# Fitting a nanobody to a greasy, positively charged protease surface

This site asks a binder to handle two kinds of chemistry at once. Nonpolar side chains on a helix and nearby strands are mixed with lysine and arginines, and burying the former can mean stripping water from the latter. The target is a TIGR02281 family clan AA aspartic protease from Brevundimonas, and the binder is a nanobody. All structures and binding effects here come from calculation, not experiment.

Target sequence: MSGSVSGSAVLAAAVGTSLLAAWGFGALSDKSAQAAAQPVPVVRNSEAATPIQRGPDGHYWARARIGDQPIALLVDTGAAAVVLRPADARVLGLNPETLDYSQSIRTASGMAQAASITLSHVTVAGVEVRDVAALVVQADLPHSLLGMSFLGRLSGFEATPEGLVLKP

Starting nanobody: QVKLQESGGGLVQPGGSLRLSCASSVPLSRIFVMGWYRQAPGKQRELVAGIFIFGSTNYADSVKGRFTISRDDAKNTVFLQMNSLTTEDTAVYYCNAEPLEDIDGGDYWGQGTQVTVSS

Predicted complex (target, then binder):
């Protein structure tokens, strides 16, 4: 699963965009009804059951806890690994200027240099995976990616009307 | 926690414009999504516009083409530019934020600002 990953990373964003944006509007609209009247905690018992909400752009934007730090990531099944932009690496306590950028990876904008690291704990939607392979890219990316080094460790994941459900 | 302060409401004639501001007590880089909601008397609160941490936006059908949500990270502020206002836009407008730190989807509301569109 985590093997020869460098060739796949470029295709990921396009695959994730095929699911339609109508649900993302629905997620924002749900606050209208819920904020007005409803006690929410009883409905949700486990973070593992909480779907990742689709945004209005049709993409799934995940909130991850990496160590103790919150990082926003684009869910990207075509990315072979978790890919971190330098700003997010700094949030995690890394110094991007001192990493070993010995790998080349293909991105949508061309080839970029990347440093290989291992994230000891990554939690998304209540699902924790340990020892997650990641790449810190030496490029100004607009966002970090949640790729198959995390997603491929799961028993599965499923797009539903409620969102993207992760299956440990 | 996150504190939100709306401003920019007021009285305006039909066809006019207003710009609402929502100042956040925390950097916008720490907020996963912010939204504007409105509640007219006797009606349920409804979504007007939302903006996600990386800039994608969403609008209610009733305001598309007339309203624009935007953000200024240096000022920790989200804006709602409201053009071509009609009396049906009269409501209290609320800012909402889901912080990145609240991974379970907790959110925070401002106190609201009144927008009144009348002749």

Numbering runs sequentially along each chain rather than following an antibody scheme. Initially, the nanobody's framework meets the target helix around F25 and L28, while its CDR loops reach the strands carrying target W61, R63 and A72. Each design is built on and compared with the template, the best sequence so far.

## 1. G50I

G50I is predicted to diminish binding. This CDR2 glycine only grazes target L28, and with isoleucine the complex cannot be placed reliably. There may be too little room for a branched side chain beside the helix.

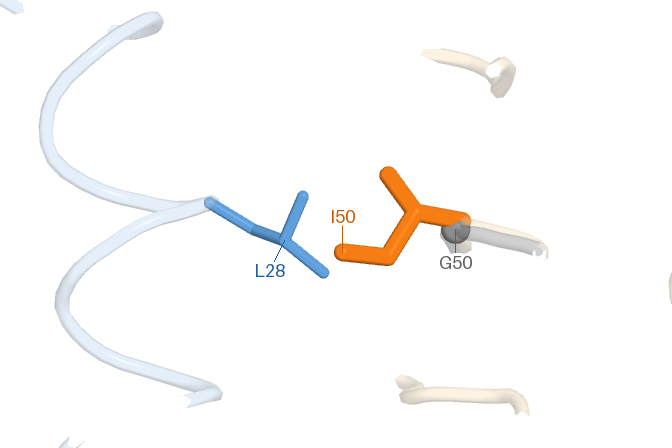
G50I overlaid on the template's pose near target L28, with the old side chain gray, the new one orange and target residues blue. Each close-up shows one of several predicted models, with close polar atoms joined by dashes; the text follows the consensus of the predictions, so the two can differ.

## 2. V33F/E101Y/D102K

With V33F/E101Y/D102K, the ranking is essentially unchanged. The nanobody docks differently, however. In CDR1, V33 brushes target L28 and K31, whereas F33 finds no lasting partner. In CDR3, residue 101 leaves target P70 for G93 and L94, hydrogen bonding to the G93 backbone. Residue 102 trades its backbone hydrogen bond to target R63 for one to T118, plus a salt bridge with D131. The new contacts bring no net gain, so the template stays.

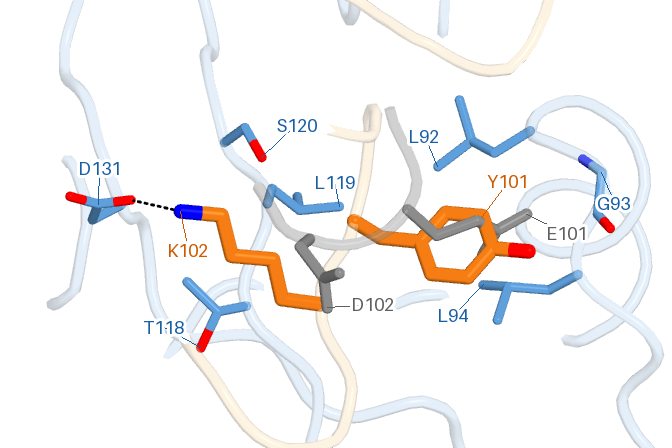
E101Y and D102K near target G93, L94, T118 and D131, with the old binder overlaid on the new pose.

## 3. E98M/G105L

The calculation strongly disfavors E98M/G105L. In the template's CDR3, E98 forms salt bridges with target K31 and R63, and G105 just skims R63. The variant has no dependable docking arrangement. Removing an acid from between these bases is a plausible cause, although the leucine could also contribute.

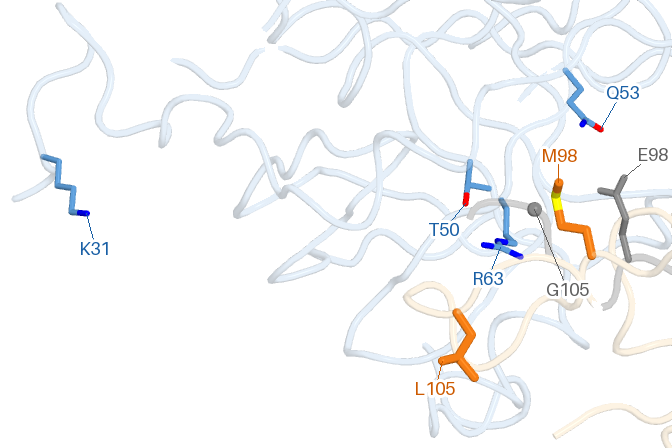
E98M and G105L with target K31 and R63.

## 4. P99I/G105R

P99I/G105R ranks lower. The backbone of CDR3's P99 hydrogen bonds to target R63, which G105 touches lightly, and the variant's placement is uncertain. Losing proline may loosen the loop, or the added arginine may be repelled by this basic patch.

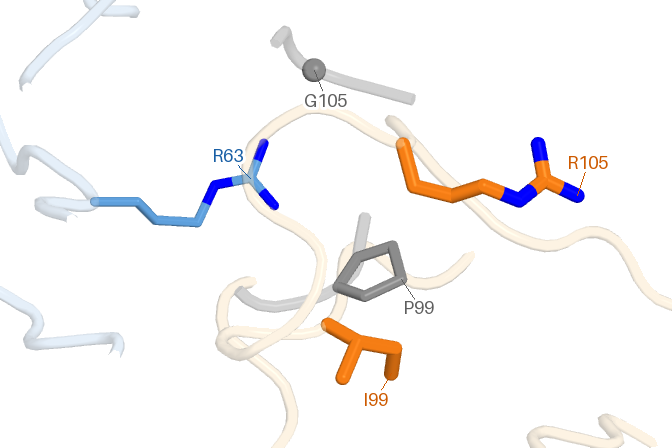
P99I and G105R beside target R63.

## 5. N58L/E98N/D104F

After N58L/E98N/D104F, the modelled interface deteriorates sharply. No credible complex emerges to replace three template interactions: CDR2's N58 against target F25 and P56, the E98 salt bridges, and the D104 backbone hydrogen bond to target R44. Two negative charges disappear near a positive surface, which may matter, but no substitution can be singled out.

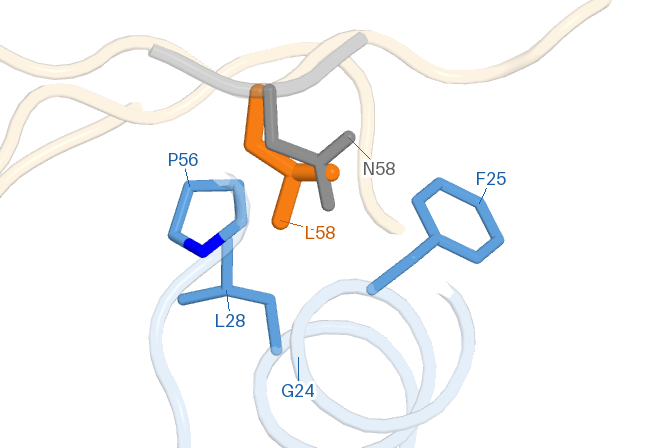
N58L overlaid on the template's pose near target F25 and P56.

## 6. F32K

F32K is predicted to diminish binding severely. The CDR1 phenylalanine rests against target W61, R63 and A72, while the lysine variant fails to settle convincingly. Lysine probably suffers twice, giving up a flat nonpolar face and bringing positive charge next to an arginine.

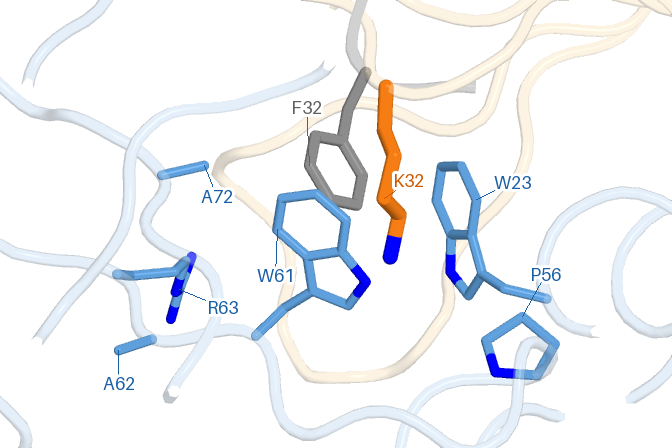
F32K with target W61, R63 and A72.

## 7. I53N

I53N ranks much lower. This CDR2 isoleucine leans on target A72, and asparagine leaves the binding mode unresolved. An alanine methyl offers an amide no hydrogen bond, so nonpolar character seems useful here. The isoleucine might also support its own loop.

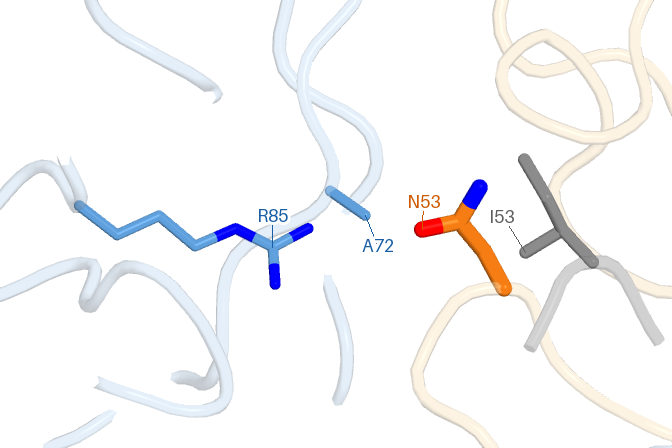
I53N near target A72 and R85.

## 8. L100Y

With L100Y, the modelled interaction gets far weaker. CDR3's L100 nestles against target R63, P70 and A72, but the tyrosine variant yields no trustworthy fit. A long, rigid ring may be the wrong shape for this spot.

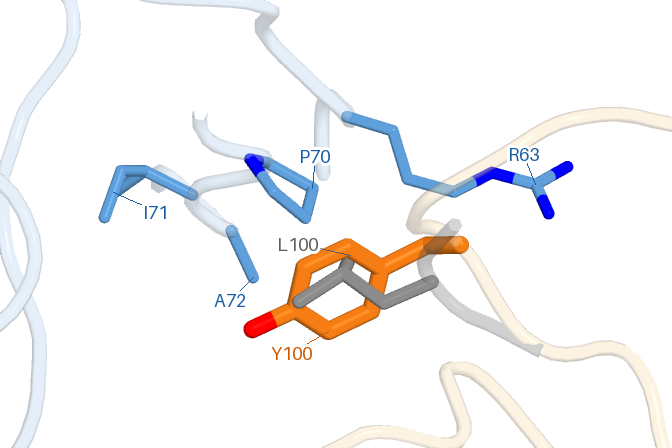
L100Y overlaid on the template's pose at target R63, P70, I71 and A72.

## 9. F32W

F32W is predicted to boost binding. Tryptophan keeps phenylalanine's partners, target W61, R63 and A72. The nanobody moves somewhat, with its F54 losing target A72 and H143, and its N58 losing target P56, so the contacts alone do not explain the gain. The broader ring may cover the tryptophan and arginine more effectively, consistent with the setback from lysine. This becomes the template.

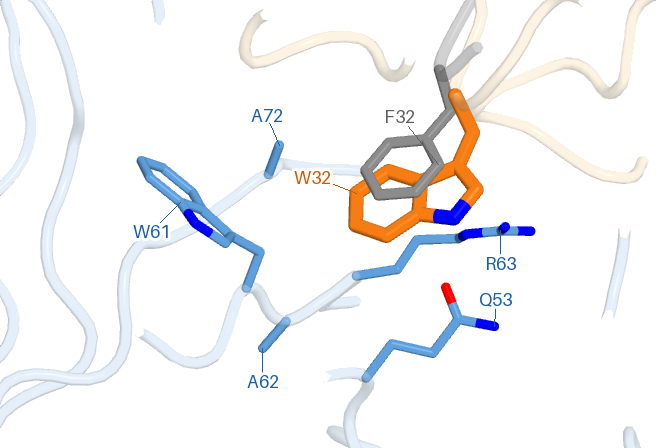
F32W with target W61, R63 and A72.

## 10. F52Q/P99W/E101Y

F52Q/P99W/E101Y is heavily disfavored by the calculation. In the current template, CDR2's F52 has no consistent partner, P99 scarcely reaches target R63, and E101 lies against target P70. Losing such modest contacts hardly explains why the variant cannot be docked with confidence. Altered loop shape is one possibility.

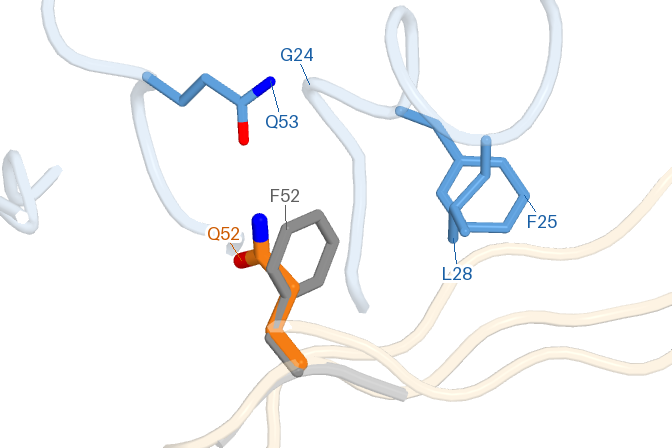
F52Q overlaid on the template's pose near target G24, F25 and L28.

## 11. S56L/E101D/D102Y

The modelled interface improves with S56L/E101D/D102Y. In CDR2, leucine keeps serine's contact with target P56 and extends to D57. The shorter acid at 101 stays against target P70 and gains a salt bridge with R65. Y102 lies against target R63, where aspartate had no persistent contact, and aromatic rings generally pair well with arginine.

As the nanobody adjusts, its F52 meets target L28, its P99 regains the backbone hydrogen bond to target R63, and its L100 reaches target A72. The credit cannot be divided, and all three substitutions enter the template.

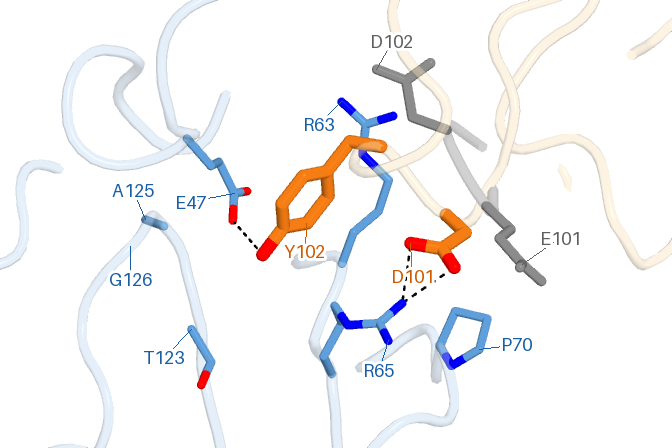
D102Y and E101D with target R63, R65 and P70.

## 12. D101N/G106Y

For D101N/G106Y, the modelled interaction gets weaker. N101 still touches target P70, but the salt bridge to R65 becomes a neutral hydrogen bond. Y106 contacts target P41, whereas glycine only skimmed R44, and nanobody D107 gains a salt bridge with R44. These additions do not compensate. The lost charge at 101 is a reasonable suspect, though replacing glycine could also strain CDR3.

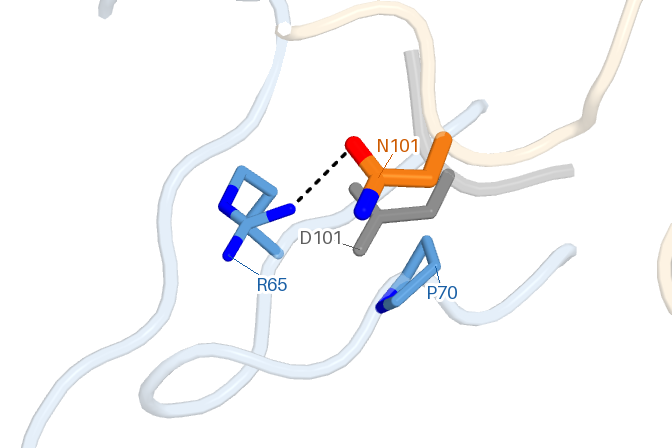
D101N beside target R65 and P70.

## 13. E98D

E98D leaves predicted binding about level. Glutamate bridges to both target K31 and R63, while the shorter aspartate retains only R63. This suggests that the K31 pairing is dispensable at this position. The template keeps E98.

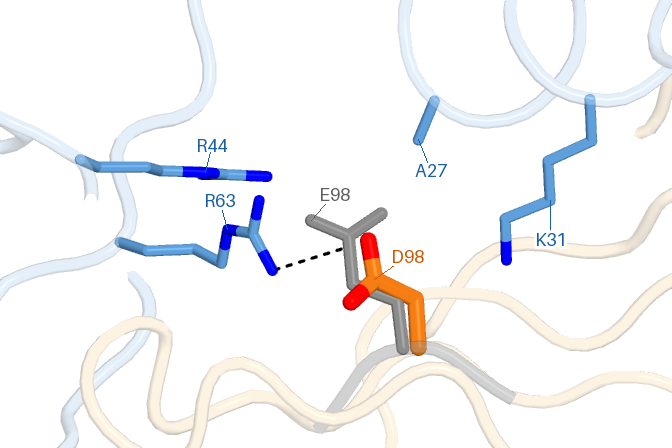
E98D with target K31 and R63.

## 14. Y59K/G105N

The calculation favors Y59K/G105N. In CDR2, Y59 only brushes target F25, and lysine has no regular partner. N105 makes fuller contact with target R44 than glycine does, while a shift in docking takes nanobody D107 off target K31. The asparagine offers the more visible explanation, but its effect is not isolated. Both substitutions are carried forward.

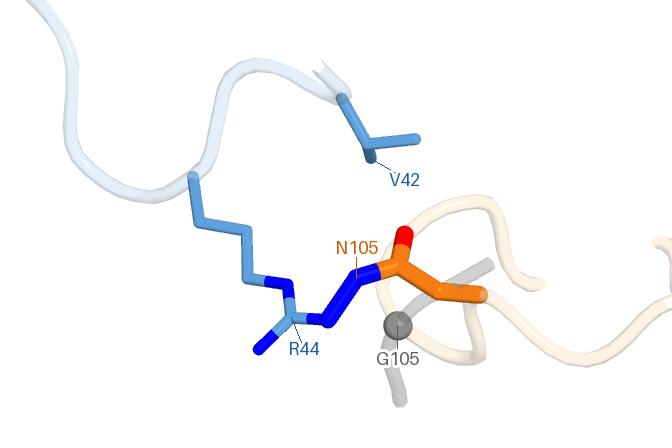
G105N near target V42 and R44.

## 15. L100N

L100N makes the modelled interface deteriorate markedly. Leucine now fits against target R63, P70, I71 and A72, all of which asparagine merely grazes. The nanobody also shifts at the helix, where its V33 and L47 lose target L28 and its Y37 loses target S32. Together with the tyrosine result, this suggests that position 100 needs both nonpolar character and a suitable shape.

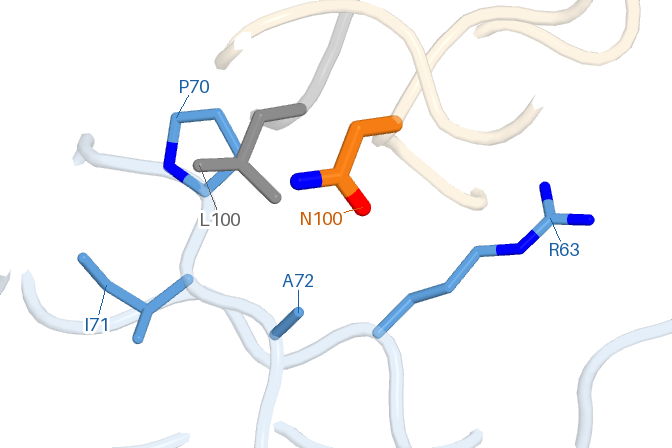
L100N with target R63, P70, I71 and A72.

## 16. E98R/L100I/Y102F

E98R/L100I/Y102F ranks far lower. The nanobody adopts another orientation, in which R98 has no stable partner to replace glutamate's salt bridge with target R63. I100 keeps target R63 and P70 but loses I71 and A72. F102 keeps target R63 but loses tyrosine's contacts with A64 and R65. Charge reversal is an obvious concern, yet all three positions lose interactions and may share responsibility.

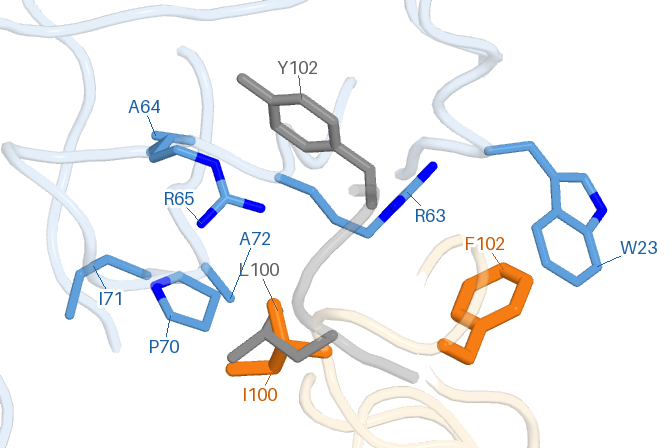
L100I and Y102F with target R63, R65, P70, I71 and A72.

## What this target wants from a binder

The best overall is design 14, carrying F32W/S56L/Y59K/E101D/D102Y/G105N. It ranks far above the starting nanobody, with moderate confidence in its predicted interface.

Final nanobody: QVKLQESGGGLVQPGGSLRLSCASSVPLSRIWVMGWYRQAPGKQRELVAGIFIFGLTNKADSVKGRFTISRDDAKNTVFLQMNSLTTEDTAVYYCNAEPLDYIDNGDYWGQGTQVTVSS

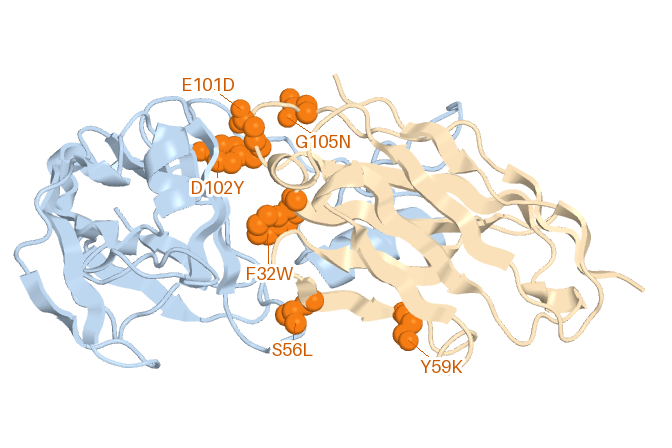
The final complex, with the target pale blue, the nanobody pale orange and side chains that differ from the start shown as orange spheres.

The predictions favor nonpolar coverage of the target's strands. Single substitutions give the clearest evidence: tryptophan at nanobody position 32 against target W61 and R63, and leucine at 100 against target R63 and P70 through A72. Isoleucine is also preferred to asparagine at 53, although it has no clear contact in the final model.

Around these, the models favor acids facing the target's bases: glutamate or aspartate at 98 for target R63, and D101 for target R65. Nanobody Y102 lies along target R63 to R65, L56 covers target P56 and N105 meets target R44. Evidence for these, apart from the acid swap at 98, comes from combined substitutions. Nanobody Y37, L47 and F52 hold the helix around target L28, and the backbone of nanobody P99 bonds to target R63.

The calculations argue against lysine at 32, asparagine at 53 or 100, tyrosine at 100 and isoleucine in place of G50. Every design that removes the acid at 98 or replaces P99 also ranks lower, though always with other changes present, so both are best kept.